# Side-chain replacements in a minibinder against a Micromonosporaceae ATPase domain

A surface that mixes charged and nonpolar side chains poses a double problem: a binder must cover the greasy patches without stranding the charges beside them. The target here, a histidine kinase/HSP90-like ATPase domain-containing protein from Micromonosporaceae, offered such a site, largely helical, with leucines lying among arginines and glutamates.

Target sequence: MPELQTSPPPPEAEELHVWVLDDGTQLRQLRAALHEALTGHPLLAGDSVGDVLERMILVATELATNGIVHGRPPTEVRLLRGRDCFVLDVADHDLRTVPELADTRPTHAGGRGLQLARSFSLEVGWYATSTTKHIWATFPLHSG

Starting binder, 77 residues: SLEKEKEFKFLKKLSELKDDFLDAHKKNLEPDLTNEEFKEYYLDKVDSIAKETGVTEKVKKEYREKFSGFMDIVLNN

This is the structural model for those sequences.
């Protein structure tokens, strides 16, 4: 019985940045780069940026870790801007598996990023291309 | 809520701990530890983070179990 689900496509969004990770030693670099990209973005406003920023960094780290550990490298992290949101899109090259919710399969090894993403983002989904499998998550343009 | 804020801080620190674990494993930073000793070192850190952030015992146990399973996957690959 499949416990996995298909997901609607992510909202339309323009790519702002792409980071390519080969292994886990690059995760601290990714977090710093996300911090710089988000704090320098002209549309982020006010003192509430920190909460959205921290949530995005947390989710990106967990999704990237899942791709590095359970997926097929390289892991690609994309920051995008939609009409009403930021989108994080994390991809790897493992087309043989679909994303798992760890709390639905306690006996399986699994990515924990979907659970965390659902907790700290507005919307979460996944999709695949001919070469990549993607998990995406959306975030408000400002806290509050 | 205050409870969700505590859980957020806990999960943020756990995310950083996972990074440290992956880095230590890949770089073989603890060559004298068995896999079980290596896991217990990080599970003790999960317990410390839970105490520091003030999350409930239920939250601590849930994520401790998930972290343990995560480490098993990494160490058995």
């Amino acid at each position: 019985m499949p416990e996995l689900q298909t997901s609607p496509p992510p909202p339309e969004a323009e790519e702002l940045h792409v980071w390519v990770l080969d292994d886990g030693t690059q995760l601290r670099q990714l977090r710093a780069a996300l911090h710089e990209a988000l704090t320098g973005h002209p549309l982020l406003a006010g003192d509430s940026v920190g909460d959205v920023l921290e949530r995005m960094i947390l989710v990106a780290t967990e999704l990237a870790t899942n791709g590095i550990v359970h997926g097929r490298p390289p892991t690609e992290v994309r920051l995008l801007r939609g009409r009403d949101c930021f989108v994080l899109d994390v991809a790897d090259h493992d087309l043989r598996t679909v994303p798992e919710l760890a709390d639905t399969r306690p006996t399986h090894a699994g990515g924990r990023g979907l659970q965390l993403a659902r907790s700290f983002s507005l919307e979460v989904g996944w999709y695949a291309t001919s070469t990549t499998k993607h998990i995406w998550a959306t975030f408000p343009l400002h806290s509050g | 809520s205050l409870e969700k804020e505590k859980e957020f801080k806990f999960l943020k620190k756990l995310s950083e701990l996972k990074d440290d674990f992956l880095d230590a494993h890949k770089k073989n930073l603890e060559p004298d530890l068995t896999n079980e000793e290596f896991k217990e070192y990080y599970l003790d850190k999960v317990d410390s983070i839970a105490k520091e952030t003030g999350v409930t015992e239920k939250v601590k146990k849930e994520y401790r179990e998930k972290f343990s399973g995560f480490m098993d996957i990494v160490l058995n690959n």

All structures and binding effects were computed with a model, and none was measured. Each mutant carried replacements in the binder and was compared with the current lead, initially the starting design.

## Mutant 1

With phenylalanine 8 changed to arginine and lysine 12 to methionine, the predicted strength of binding shrank. In helix 1, an aromatic ring gave way to a positive charge, while another charge disappeared one turn along. Neither design had a reliable placement on the target, so contacts could not explain the loss.

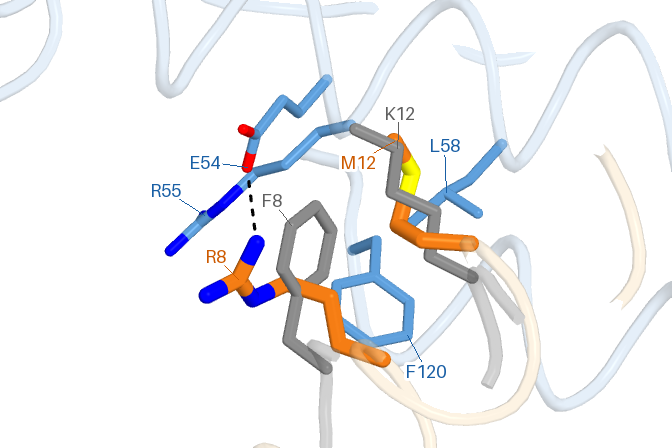
Phenylalanine 8 to arginine and lysine 12 to methionine, old side chains gray and new orange, with target Glu54, Arg55, Leu58 and Phe120 in blue. In every panel, a dashed line is a polar contact in that particular model; only those that persist from model to model count as bonds in the text.

## Mutant 2

Under phenylalanine 8 to glutamate and phenylalanine 70 to threonine, the modelled interface became weaker. Helices 1 and 3 each traded a ring for a polar group. Lost nonpolar surface may have mattered, but the binding geometry remained uncertain.

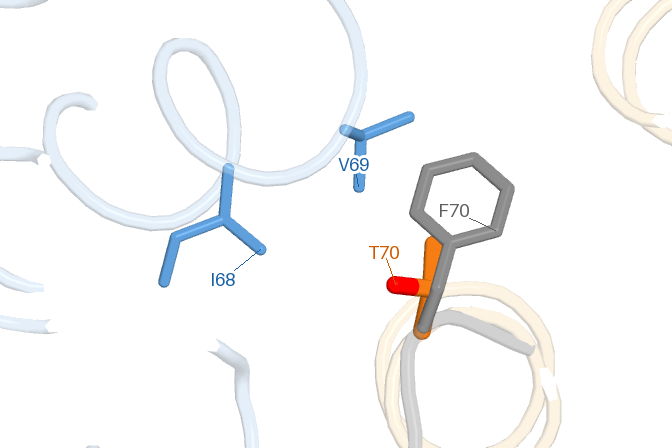
Phenylalanine 70 to threonine with target Ile68 and Val69, the old binder overlaid on the new pose.

## Mutant 3

Against the target, leucine 11 to asparagine made for a worse predicted binder. No dependable contacts emerged, but the side chains are similar in size, which suggested that this helix 1 position disfavored the amide's polarity.

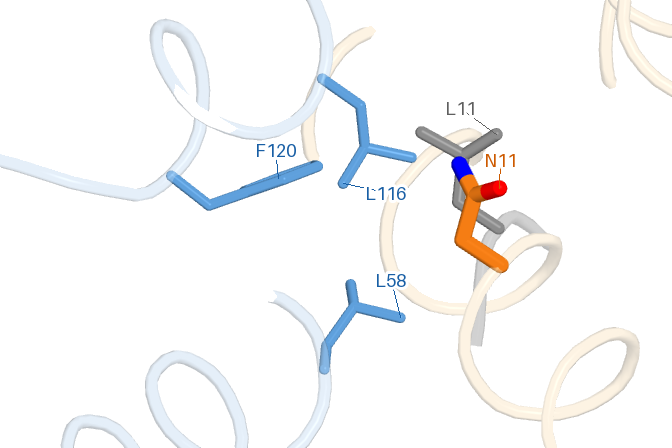
Leucine 11 to asparagine with target Leu58, Leu116 and Phe120.

## Mutant 4

Carrying leucine 11 to methionine and lysine 12 to arginine, the binder was expected to bind less readily. These replacements preserved nonpolar character and positive charge, respectively, while altering shape. Without a settled complex, the cause stayed open.

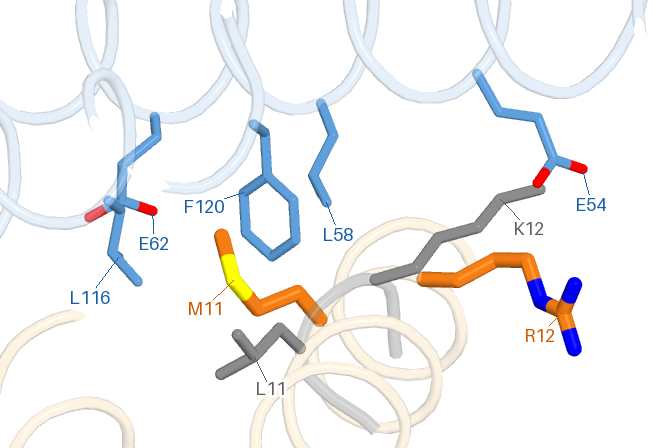
Leucine 11 to methionine and lysine 12 to arginine with target Glu54, Leu58, Glu62, Leu116 and Phe120.

## Mutant 5

As a result of phenylalanine 8 to serine, predicted affinity decreased. Placement was again uncertain, but this lone replacement suggested that a small hydroxyl side chain could not stand in for nonpolar bulk here.

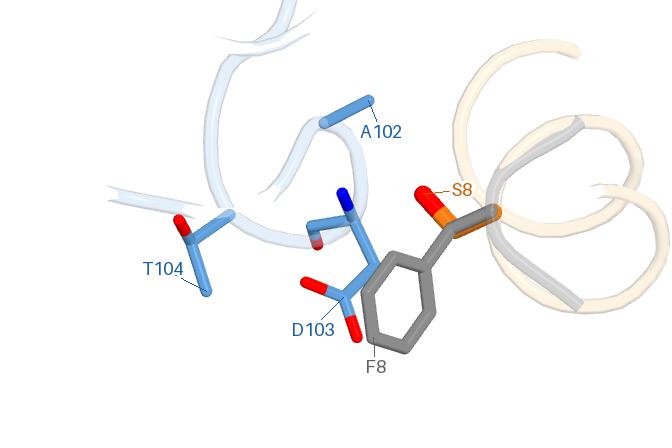
Phenylalanine 8 to serine with target Ala102, Asp103 and Thr104, the old binder overlaid on the new pose.

## Mutant 6

With phenylalanine 8 to lysine and isoleucine 73 to arginine, computed affinity fell relative to the current lead. Both put positive charges in place of hydrophobic groups, in helices 1 and 3. No trustworthy geometry showed which mattered.

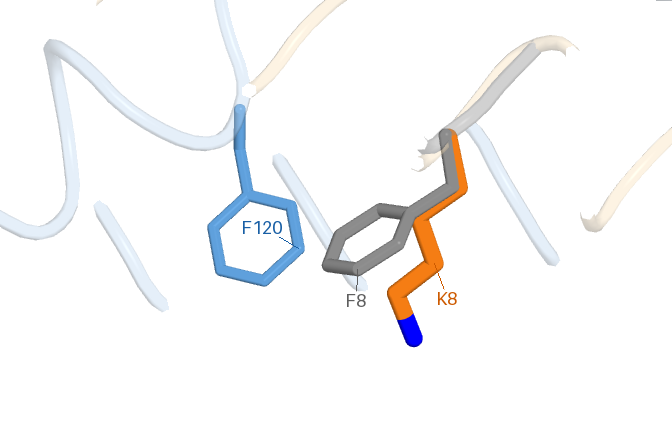
Phenylalanine 8 to lysine with target Phe120, the old binder overlaid on the new pose.

## Mutant 7

For the isoleucine 73 to leucine mutant, the predicted strength of binding persisted at about the same level. Leu73 in helix 3 rested against target His70, whereas the isoleucine's contacts had been unresolved. Moving a methyl branch brought no clear advantage, and the starting design remained the current lead.

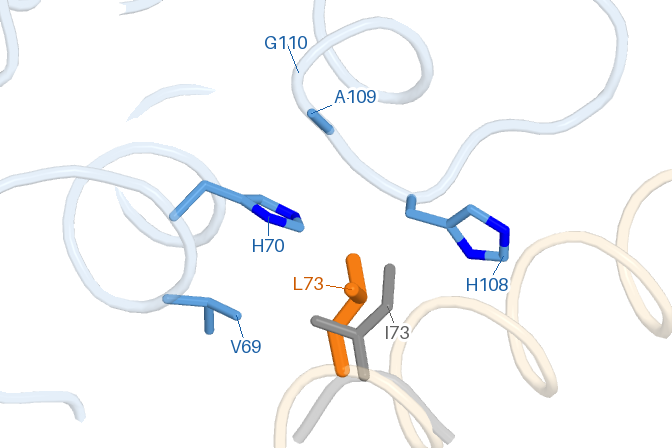
Isoleucine 73 to leucine with target Val69, His70 and His108.

## Mutant 8

Under lysine 66 to aspartate, the modelled interface became far stronger, and this mutant became the current lead. Where the starting design had lacked a reliable placement, Asp66 in helix 3 now lay against target Arg112. Reversing the charge near that arginine may have helped this particular sequence settle, although the contact was not a salt bridge.

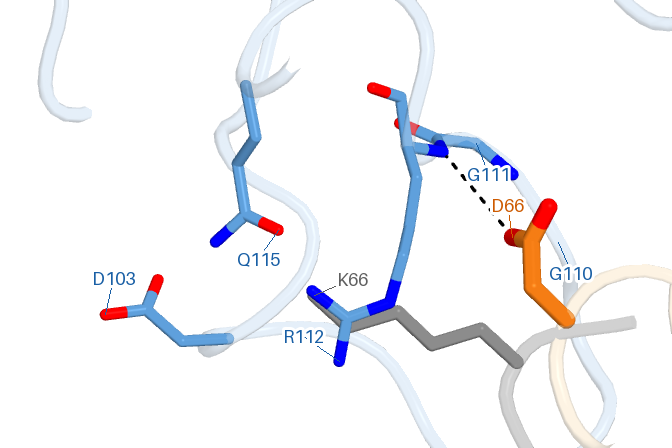
Lysine 66 to aspartate with target Asp103, Arg112 and Gln115.

## Mutant 9

Aspartate 23 to glutamate with phenylalanine 70 to methionine made for a better predicted binder, and both were carried forward. Binder Asp23 in helix 1 had only grazed target Thr25, but the longer Glu23 reached a salt bridge with target Arg28. Binder Met70 kept the ring's packing against target Thr65 and Val69.

Elsewhere, binder Asp19 gained contact with target Leu27, and binder Ile73 eased away from target His70. The salt bridge was a plausible source of the gain, though neither replacement was tested alone.

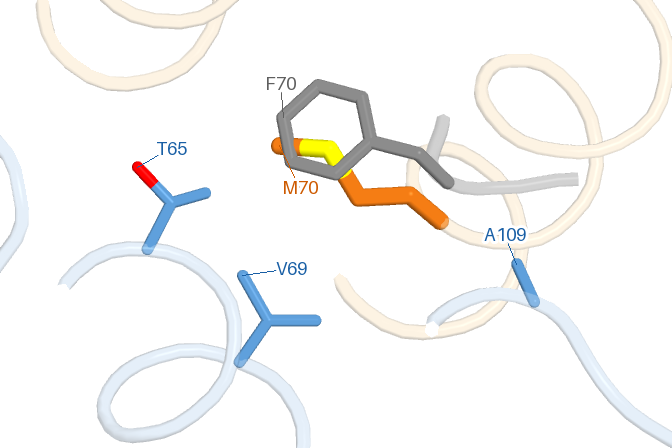
Phenylalanine 70 to methionine with target Thr65, Val69 and Ala109.

## Mutant 10

With aspartate 19 to serine and aspartate 66 to lysine, the binder was expected to bind more readily, and it became the current lead. In helix 1, Ser19 stayed against target Leu27 and exchanged the aspartate's salt bridge to target Arg31 for a hydrogen bond. A neutral hydroxyl may be easier to bury beside leucine.

The binder's restored Lys66 hydrogen-bonded to target Gln115, while target Arg112 lost its contacts with binder Glu62, Tyr63 and position 66. An acid at 66 was thus dispensable in this background, although credit for the gain could not be divided.

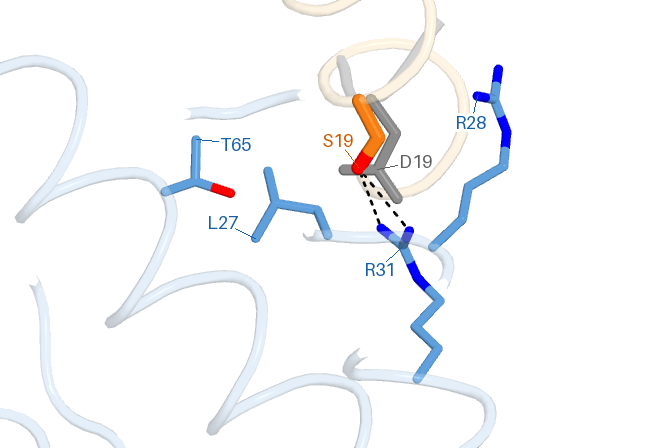
Aspartate 19 to serine with target Leu27, Arg28, Arg31 and Thr65.

## Mutant 11

After glutamate 62 to valine and isoleucine 73 to threonine, predicted affinity roughly held, and the current lead stayed. In helix 3, binder Glu62 had brushed target Gln115, and Val62 found no lasting partner. Binder Thr73 packed against target Val69 and His70, which isoleucine had only skimmed. These shifts were either minor or offsetting.

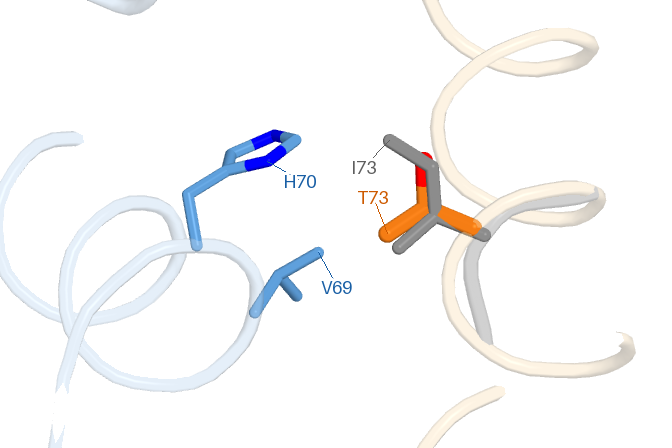
Isoleucine 73 to threonine with target Val69 and His70.

## Mutant 12

With lysine 4 to serine and lysine 26 to tyrosine, computed affinity stayed about level, and neither was kept. Early in helix 1, Ser4 lost the lysine's faint contact with target Ser119. At the other end, binder Tyr26 retained target Asp23 as a neighbor but exchanged target Thr25 for Gly24 and Ile68, without net benefit to the pair.

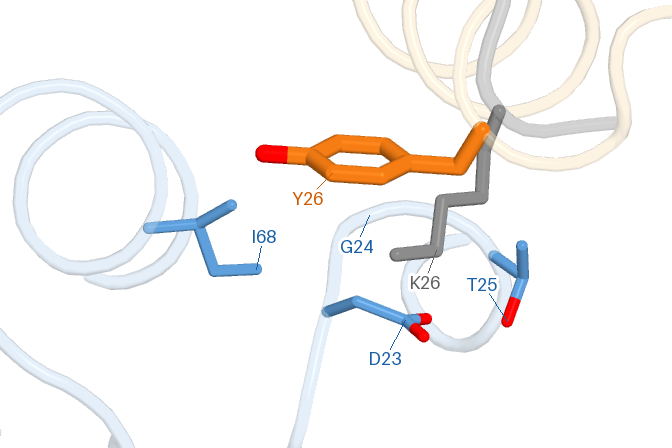
Lysine 26 to tyrosine with target Asp23, Gly24, Thr25 and Ile68.

## Mutant 13

With leucine 11 to aspartate and aspartate 20 to valine, the predicted strength of binding shrank sharply. Binder Leu11 had nestled among target Leu58, Leu116 and Phe120, and binder Asp20 had formed a salt bridge with target Arg28. The mutant could no longer be placed reliably. Burying a carboxylate among hydrocarbons is costly, but the missing ion pair could also have contributed.

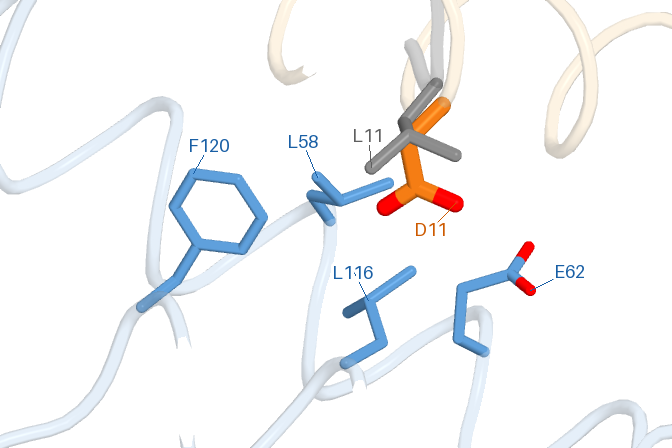
Leucine 11 to aspartate with target Leu58, Glu62, Leu116 and Phe120, the mutant overlaid on the earlier pose.

## Mutant 14

Under serine 15 to histidine and isoleucine 73 to alanine, the modelled interface became weaker. Midway along helix 1, Ser15 had hydrogen-bonded to target Arg31, Thr61 and Glu62. Histidine pressed against target Leu58, Thr61 and Glu62, keeping a hydrogen bond only to the last. Binder Ala73, like isoleucine, scarcely reached target Val69 and His70.

Binder Glu16 gained salt bridges to target Arg28 and Arg31, but binder Ser19 and Leu22 lost their packing against target Leu27 and Val69, respectively. The bulkier ring may have shifted the helix, though its effect was not isolated.

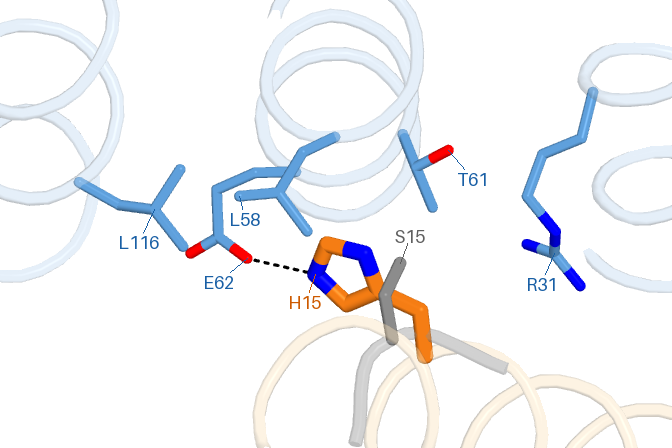
Serine 15 to histidine with target Arg31, Leu58, Thr61 and Glu62.

## Mutant 15

Leucine 22 to phenylalanine with glutamate 62 to glutamine made for an essentially unchanged binder in the prediction, and neither was retained. Leu22 in helix 1 had touched target Gly24 and Val69, and the ring also reached target Thr25, Leu27 and Thr65. Binder Gln62 turned a glancing contact with target Gln115 into a hydrogen bond.

Binder Glu16 gained salt bridges to target Arg28 and Arg31, while binder Ser15 lost its hydrogen bonds to target Arg31 and Thr61. Gains and losses may have cancelled.

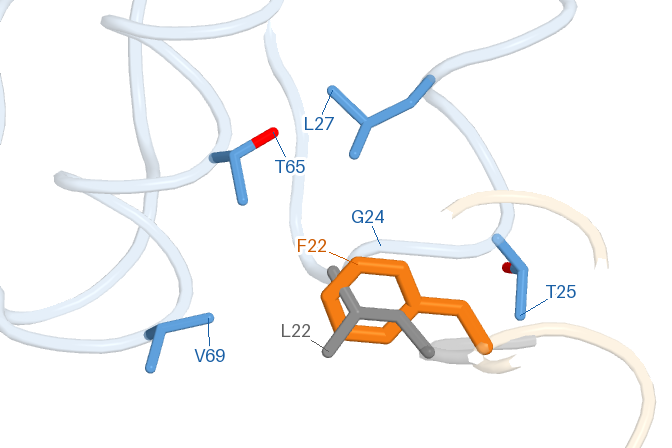
Leucine 22 to phenylalanine with target Gly24, Thr25, Leu27, Thr65 and Val69.

## Mutant 16

Carrying serine 19 to aspartate and lysine 26 to proline, the binder was expected to bind less readily. Its Asp19 stayed beside target Leu27 and recovered the salt bridge to target Arg31. Its Pro26 only grazed target Thr25, where lysine had lain against target Asp23 and Thr25.

Binder Leu22, Lys27 and Lys66 also lost their respective contacts with target Val69, Thr25 and Gln115. Proline, lacking a backbone amide hydrogen, may have distorted helix 1, and the returning charge may have carried its own cost.

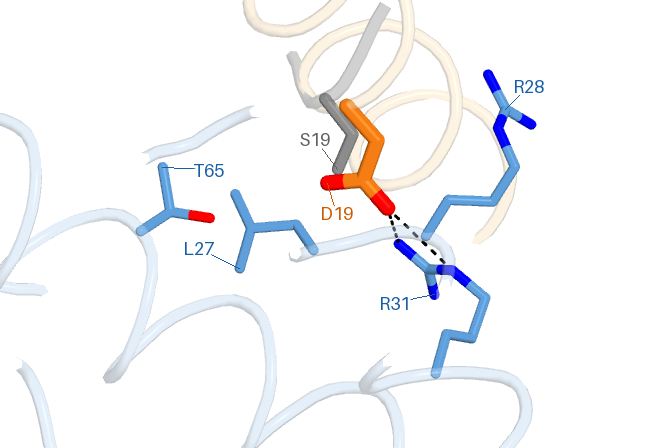
Serine 19 to aspartate with target Leu27, Arg28, Arg31 and Thr65.

## Mutant 17

As a result of leucine 22 to aspartate, predicted affinity decreased steeply. The leucine had covered target Gly24 and Val69, and the mutant had no dependable binding geometry. Since phenylalanine had been tolerated, this position appeared to need nonpolar character more than an exact shape.

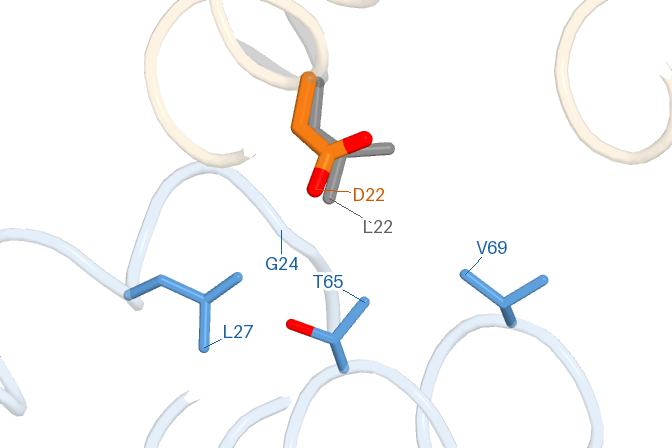
Leucine 22 to aspartate with target Gly24, Leu27, Thr65 and Val69.

## Mutant 18

With phenylalanine 8 to leucine and glutamate 23 to leucine, computed affinity stayed about level with the current lead, which was kept. Binder Phe8 had contacted target Glu54, Arg55, Leu58 and Phe120. Leucine still reached target Arg55 and Phe120, perhaps preserving enough nonpolar cover. Binder Leu23 kept contact with target Thr25 but gave up the salt bridge to target Arg28, which therefore seemed inessential. Binder Lys27 also slipped off target Thr25.

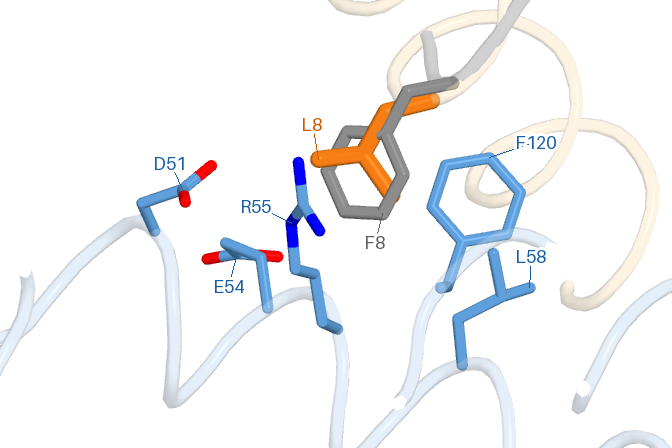
Phenylalanine 8 to leucine with target Glu54, Arg55, Leu58 and Phe120.

## What the predictions favored

Mutant 10 was the best design overall, predicted to bind far better than the start. It differed from the start by aspartate 19 to serine, aspartate 23 to glutamate and phenylalanine 70 to methionine.

Final sequence: SLEKEKEFKFLKKLSELKSDFLEAHKKNLEPDLTNEEFKEYYLDKVDSIAKETGVTEKVKKEYREKFSGMMDIVLNN

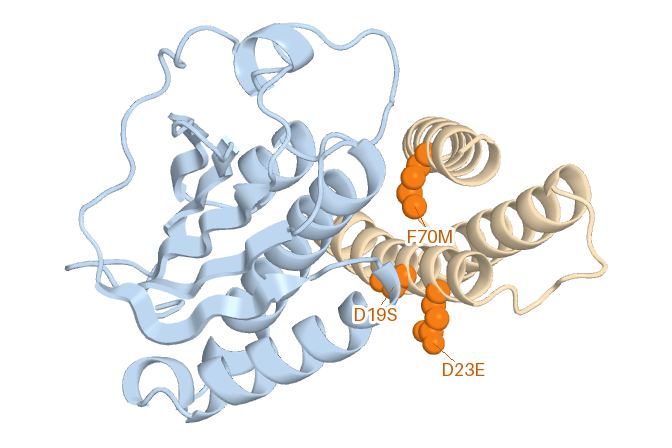
The final complex, target pale blue and binder pale orange, with side chains that differ from the start as orange spheres.

The predictions favored an interface carried mainly by binder helix 1. Its positions 8 and 11 suited sizeable nonpolar side chains against the patch around target Leu58 and Phe120, as did its position 22 against target Gly24 and Val69. Between them, small hydrogen-bonding serines at 15 and 19 suited the region around target Arg31, though that evidence came from paired replacements. Binder Lys12 and Lys18 complemented target Glu54 and Glu62, while binder Asp20 and Glu23 faced target Arg28.

Helix 3 added nonpolar Met70 and Val74 against target Val69, and a hydrogen bond from its Lys66 to target Gln115. Binder positions 4, 62 and 73 appeared more permissive. The predictions argued against polar or charged groups at binder positions 8, 11 and 22 and, less certainly, against bulk at 15, loss of the acid at 20 and proline at 26.